Student: The target is elongation factor 1-beta from a Nitrososphaeria archaeon: MAKVFMIVRIMPTDEDVDLEELVSKIKSSLPENIEVSSTKIEPFAYGLNVLNVVFKMPDEEGYPAKLEEYLKSFEEISEFEIVGLSRT

The starting nanobody, numbered sequentially, is: QVQLQESGGGLVQPGGSLRLSCAASGSVSGIISMGWYRQPPGKQREWVATIENDGSINYADSVKGRFAISRDNAKNTVYLQMNDLKPEDTAVYYCNAFTLDGNSWGQGTQVTVSS

Predicted complex (target, then binder):
């Protein structure tokens, strides 16, 4: 079954957001057939960090939308964007 | 940064076999998956096979049953065993590594299957 890796850069609402805790929350209620493959917290600008997450999902219509709706449900997330893809 | 070096390409008759190797170096601990793509003459690059960190393996339909991907973790090397080669398998084969920073590519190795 064909799948994709999707790199998503996640911007927290402010520097007080605990990104390690956010990773745990994201992993705890993932939509069906969507997994987290890797995470990295890195500096973005002047005291603000960003969270990079690699999601794995079927290469099928509807899954990117499912992920977007899921991420929109988090109050801690100001903005997110897809910054890379790979087939697997 | 991950650097990739392919080897093992060449000229072979239909029905023959070749084994490609891809050695990874640099920031290898961050690799999520490694795989092979190919670019046939005059065509776009197409996916062939992937092996993930957890050992999961997937193949394009056109090569299932004929190609086998494997990995030697001690050498950070991935192999593509290509059996029952056909003229349509002629292409430049590229090794790929996927990390949080995106995709890394090798220089490519030519495989030519000609009667």
């Amino acid at each position: 079954m064909a799948k994709v890796f999707m790199i998503v850069r996640i911007m927290p609402t402010d520097e007080d957001v605990d990104l390690e805790e956010l990773v745990s929350k994201i992993k705890s209620s993932l939509p069906e057939n969507i997994e987290v493959s890797s995470t990295k917290i890195e500096p973005f600008a002047y005291g603000l960090n960003v969270l990079n997450v690699v999601f794995k999902m079927p290469d099928e219509e509807g899954y990117p939308a499912k992920l977007e709706e899921y991420l929109k449900s988090f109050e801690e997330i100001s903005e997110f964007e897809i910054v890379g893809l790979s087939r697997t | 940064q991950v650097q990739l070096q392919e080897s093992g390409g060449g000229l072979v008759q239909p029905g023959g076999s070749l084994r490609l190797s891809c050695a990874a170096s640099g920031s290898v601990s961050g690799i999520i998956s490694m795989g092979w793509y190919r670019q046939p003459p005059g065509k776009q690059r197409e996916w062939v096979a992937t092996i993930e960190n957890d050992g999961s393996i997937n193949y394009a339909d056109s090569v299932k049953g004929r190609f086998a991907i494997s990995r030697d973790n001690a050498k950070n090397t991935v192999y593509l065993q290509m059996n029952d080669l056909k003229p349509e398998d002629t292409a430049v084969y590229y090794c790929n590594a996927f990390t949080l920073d995106g995709n890394s590519w090798g220089q490519g190795t030519q495989v030519t299957v000609s009667s």

Tutor: Every structure and binding change here is a model's prediction, not a measurement.

Student: The first round makes I32D, N58I and G102S. Is predicted binding up, down or flat?

Tutor: Far down. Originally, the binder's I32 in CDR1 rests on target F5, S38 and V54, its N58 in CDR2 meets target T88, and its G102 in CDR3 grazes target I7. The variant cannot be placed reliably. A charge against that largely oily patch may be costly, but the changes are not separated.

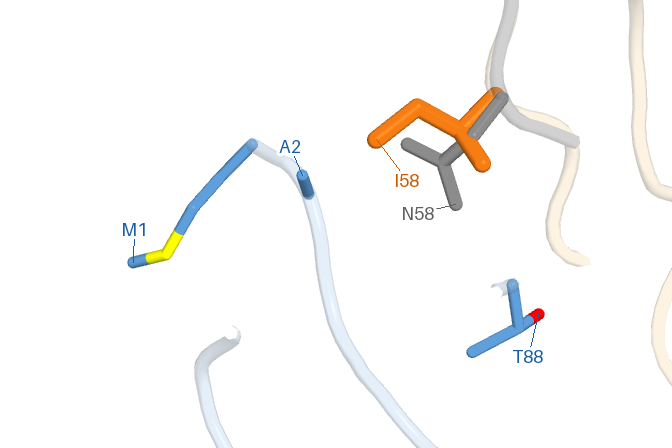
N58I near target M1, A2 and T88, overlaid on the earlier pose, with old side chains gray, new ones orange and target residues blue. Only one of the repeated predictions is pictured each time, with dashes for its possible hydrogen bonds; a bond that most other predictions lack is treated as absent in the text.

Student: Which way should I32L, E52W and F98Y shift affinity?

Tutor: Sharply downward, the model predicts, with no dependable pose. The binder's E52 in CDR2 has a salt bridge to target K56, which tryptophan cannot form. Its F98 in CDR3 covers target F5, I7, L85 and S86, where an added hydroxyl might fit poorly.

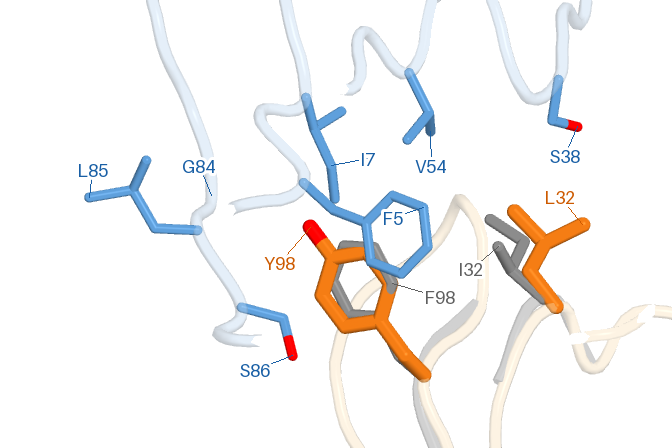
F98Y and I32L on the earlier pose, near target F5, I7, V54 and L85.

Student: Verdict on S33R, F98Y and N103Y?

Tutor: Strongly detrimental in the prediction, and the placement is uncertain. In CDR1, the binder's S33 only brushes target F5, an awkward neighbor for a long, charged arginine. In CDR3, its N103 hydrogen-bonds to the backbone of target L85, a bond tyrosine may not reproduce.

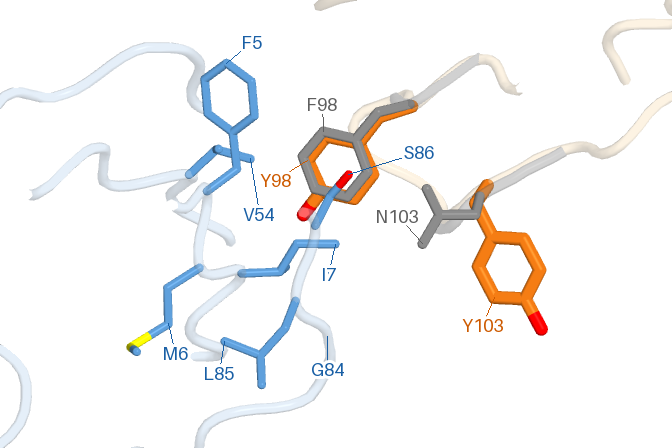
F98Y and N103Y on the earlier pose, near target F5, I7, L85 and S86.

Student: Up, down or flat for I32L, N58W and N103F?

Tutor: Predicted binding is far down, without a trustworthy pose. Phenylalanine has no side-chain group to bond with the backbone of target L85, and tryptophan might crowd target T88. Neither explanation is tested alone.

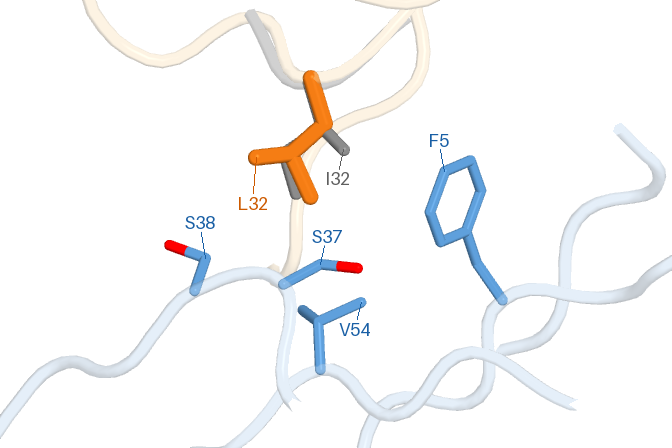
I32L on the earlier pose, near target F5, S37, S38 and V54.

Student: Where do I32L, F98H and L100A take affinity?

Tutor: Steeply downward, as modelled, and no clear pose emerges. The binder's L100 in CDR3 lies against target S38, K40, N52 and V54. Alanine would cover less of them, while histidine makes binder position 98 more polar, so nonpolar packing probably suffers.

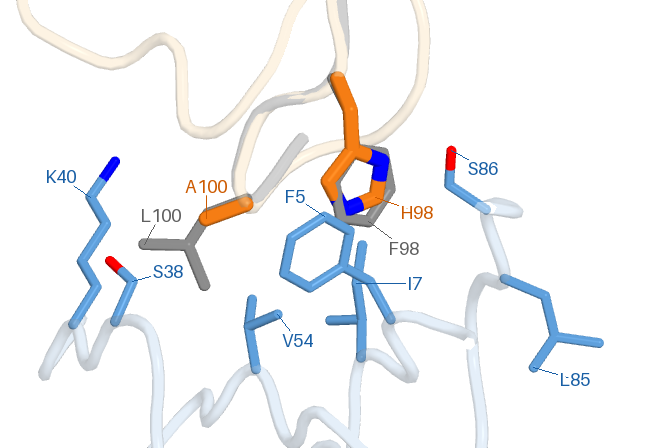
L100A and F98H on the earlier pose, near target F5, I7, K40 and V54.

Student: And the verdict on E52D alone?

Tutor: Predicted to be detrimental, so the starting design remains the reference. The binder's E52 touches target F5, pairs with target K56 and hydrogen-bonds to target T88. Aspartate keeps the charge, yet its pose is uncertain. One carbon shorter, it may not reach K56, which has no other salt bridge to this binder.

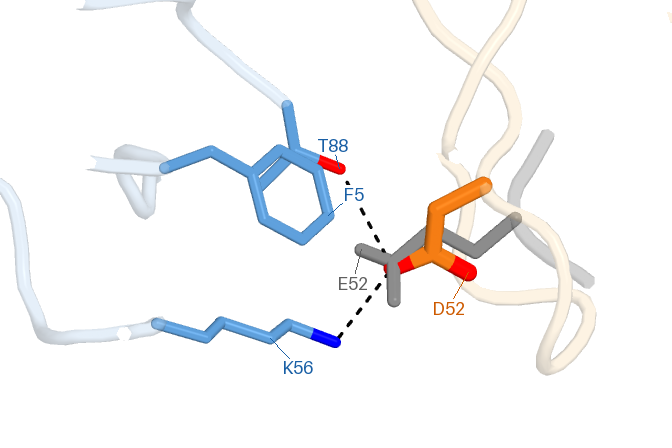
E52D near target F5, K56 and T88.

Student: Do I32Y, S33L and S56D send binding up, down or leave it flat?

Tutor: Up, by prediction, and all three enter the reference. The binder's Y32 lies on target I7 and V54, and its L33 packs on target F5, which serine only skimmed. In CDR2, its S56 had no lasting contact, whereas D56 forms a salt bridge with target K56. Better nonpolar coverage and charge pairing may both help.

The pose also moves. The binder's framework Y37 gains a hydrogen bond to the backbone of target R87, and its E52 trades a bond to target T88 for one to target S37.

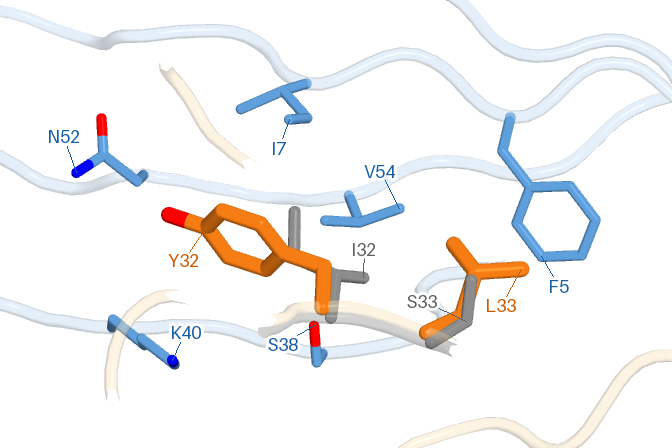
I32Y and S33L near target F5, I7 and V54, with the old binder overlaid on the new pose.

Student: Which direction for Y32Q and L33I?

Tutor: Affinity is expected to drop heavily, and the model settles on no pose. Glutamine removes the ring covering target I7 and V54, and isoleucine, branching nearer the backbone, may meet target F5 less well. Either could be responsible.

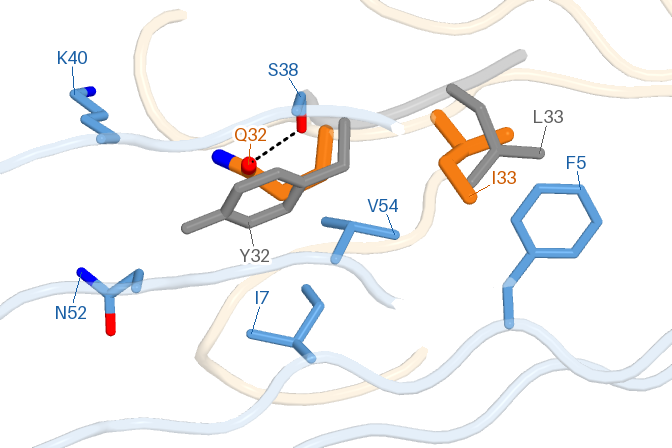
Y32Q and L33I near target F5, I7 and V54.

Student: How are G30Y and L100V judged?

Tutor: Beneficial in the model, so both join the reference. In CDR1, the binder's G30 hardly reaches target K40, but Y30 packs against it, as rings often do along a lysine's carbon chain. The binder's L100 had packed on target I7 and N52, while V100 only skims those two and target R9 and V83. Meanwhile binder Y32 gains a hydrogen bond to target N52, and binder S29 loses its backbone bond to target K40. Neither change can claim the gain alone.

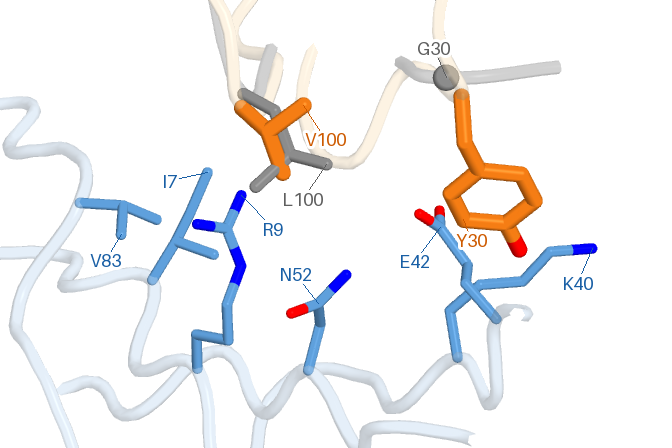
L100V and G30Y near target I7, K40, N52 and V83.

Student: F98G: up, down or flat?

Tutor: Far down in predicted binding. The binder's F98 spans target F5, I7, G84, L85 and S86, and glycine holds none of them. The pose shifts, with binder Y32 leaving target I7, K40 and N52 for F5 and S86. This single change suggests that the ring anchors the whole arrangement.

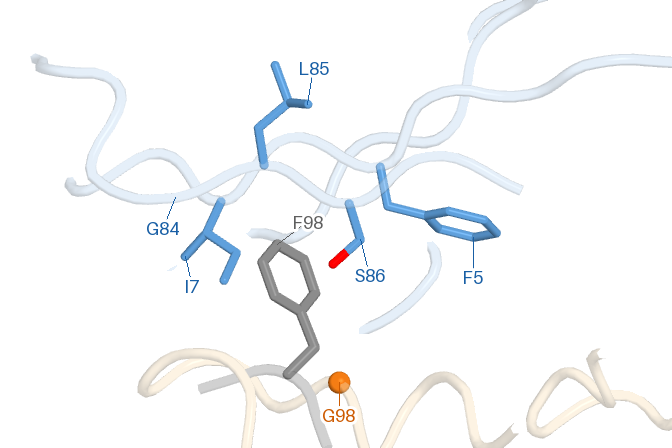
F98G near target F5, I7, G84, L85 and S86.

Student: What direction do you expect from F98H and V100T?

Tutor: A large predicted drop. The binder's H98 hydrogen-bonds to target S86 but loses the broad packing, and its T100 makes only glancing contacts. Binder Y32 slides as it did with F98G, which hints that a polar ring is a poor substitute, though V100T may contribute.

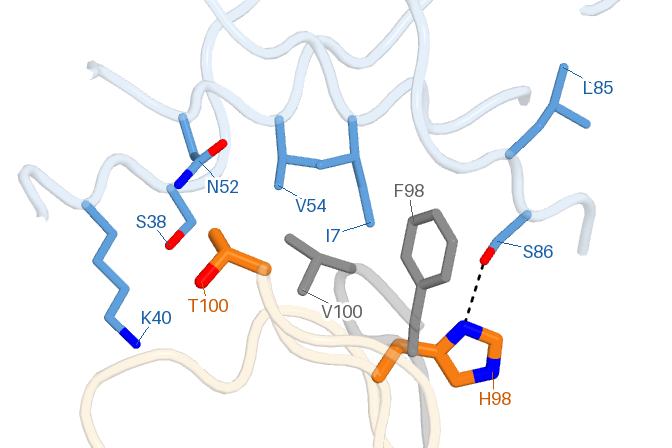
F98H and V100T near target I7, V54, L85 and S86.

Student: Your verdict on Y32L, D54G and F98D?

Tutor: Predicted to be very detrimental, with no reliable placement. Leucine cannot keep binder Y32's hydrogen bond to target N52, and aspartate brings a charge to the oily patch under binder F98. The binder's D54 in CDR2 only grazes target S37, so its loss seems a less likely cause.

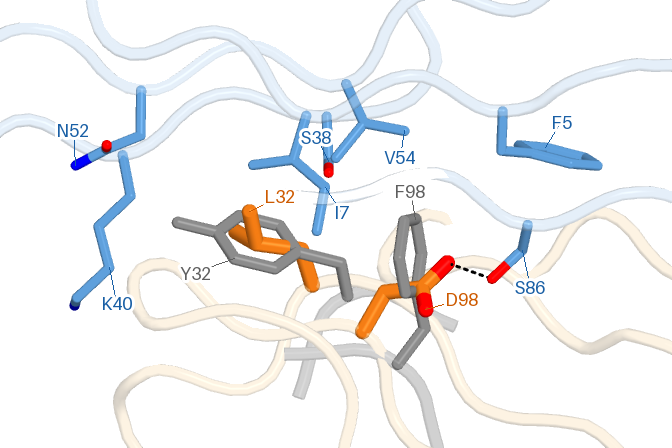
Y32L and F98D near target F5, I7, N52 and S86.

Student: Is binding up, down or flat with E52S?

Tutor: Up in the prediction, and it becomes the reference. The binder's E52 had touched target F5, bonded to target S37 and paired with target K56. Its S52 instead sits against S37 and hydrogen-bonds to that residue's backbone. Binder Y32 gains a bond to target E42, and binder D54 packs on target S38.

Unlike in the E52D round, binder D56 is there to pair with target K56. The glutamate may therefore be dispensable, and a small, neutral serine may let the loop settle closer.

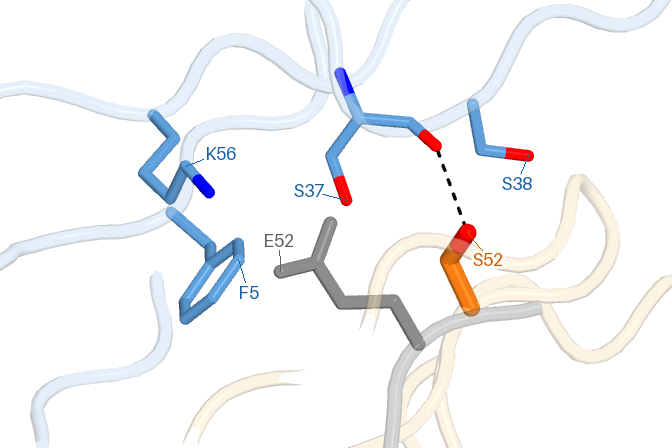
E52S near target F5, S37, S38 and K56.

Student: Which way does F98N move affinity?

Tutor: Strongly downward, as computed. The binder's N98 hydrogen-bonds to target S86 but gives up the ring's packing. The pose shifts, and binder Y32 loses target K40, E42 and N52. One polar bond apparently cannot replace that nonpolar cover.

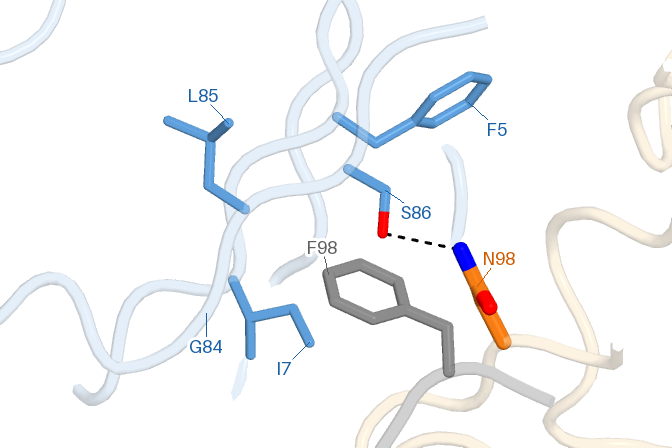
F98N near target F5, I7, G84, L85 and S86.

Student: Verdict on L33M, D54T and V100L?

Tutor: Detrimental, the model predicts. The binder's M33 still meets target F5, and its L100 packs on target I7 and V83, as V100 does in the reference. Binder position 54 loses its packing on target S38 and moves its hydrogen bond from the backbone of target T39 to that of S37. Such similar contacts do not clearly explain the drop.

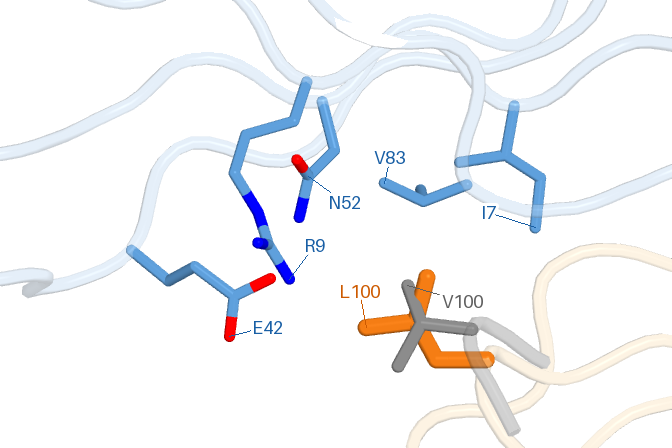
V100L near target I7, N52 and V83.

Student: Up, down or flat for Y32N, L33V and D56L?

Tutor: Predicted binding is far down, and the binder adopts a different pose. Its N32 touches target F5 and V54 and bonds to target S37, losing tyrosine's contacts with target I7, K40, E42 and N52. Its V33 still meets target F5. Its L56 cannot pair with target K56 and lies by target K3 and T88 instead. Losing both the ring and the charge plausibly unseats it.

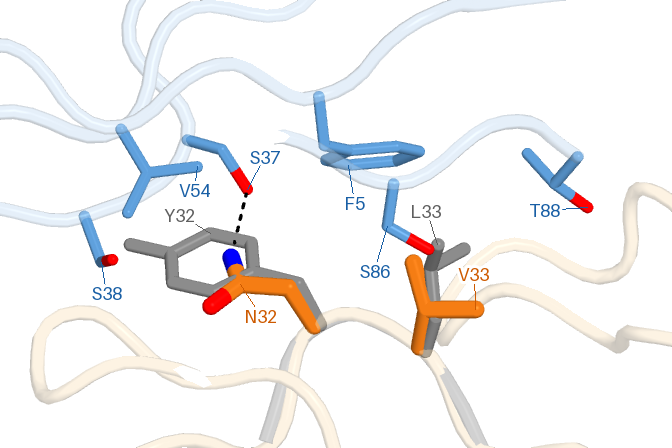
Y32N and L33V near target F5, S37 and V54, with the old binder overlaid on the new pose.

Student: Which design comes out best?

Tutor: The one carrying G30Y, I32Y, S33L, E52S, S56D and L100V. Its interface is confidently modelled, and its predicted binding is far better than the start's: QVQLQESGGGLVQPGGSLRLSCAASGSVSYIYLMGWYRQPPGKQREWVATISNDGDINYADSVKGRFAISRDNAKNTVYLQMNDLKPEDTAVYYCNAFTVDGNSWGQGTQVTVSS

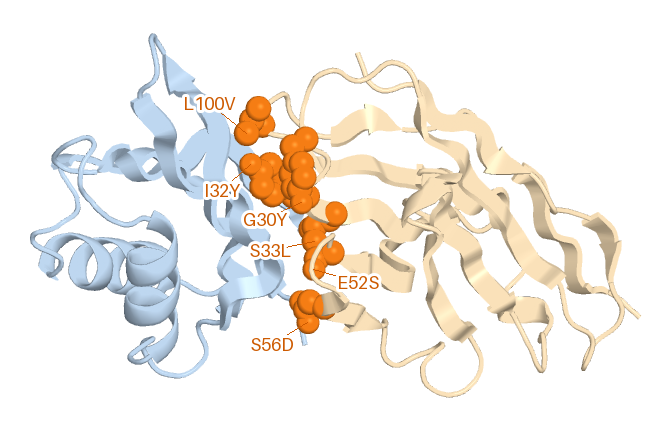
The final complex, with the target pale blue, the binder pale orange and the changed side chains as orange spheres.

Student: So what does this target want from a binder?

Tutor: The predictions favor nonpolar cover over the strands bearing target F5, I7 and V54. The clearest requirement is the binder's F98, on target F5, I7 and G84 to S86. Beside it, they favor binder Y32, whose ring packs while its hydroxyl can bond to target E42 and N52. Binder L33 on target F5, Y30 on target K40 and V100 on target I7 and V83 complete the cover, though each arrived with other changes.

Around the rim, they favor polar partners: an acidic binder D56 for target K56 and, with that in place, a small S52 against target S37. The binder's D54, N103 and Y37 bond to the backbone of target T39, L85 and R87, respectively.

They argue against glycine or polar side chains at binder position 98. Less firmly, since those changes came in groups, they also discourage giving up the ring at binder position 32 or leaving target K56 without an acidic partner.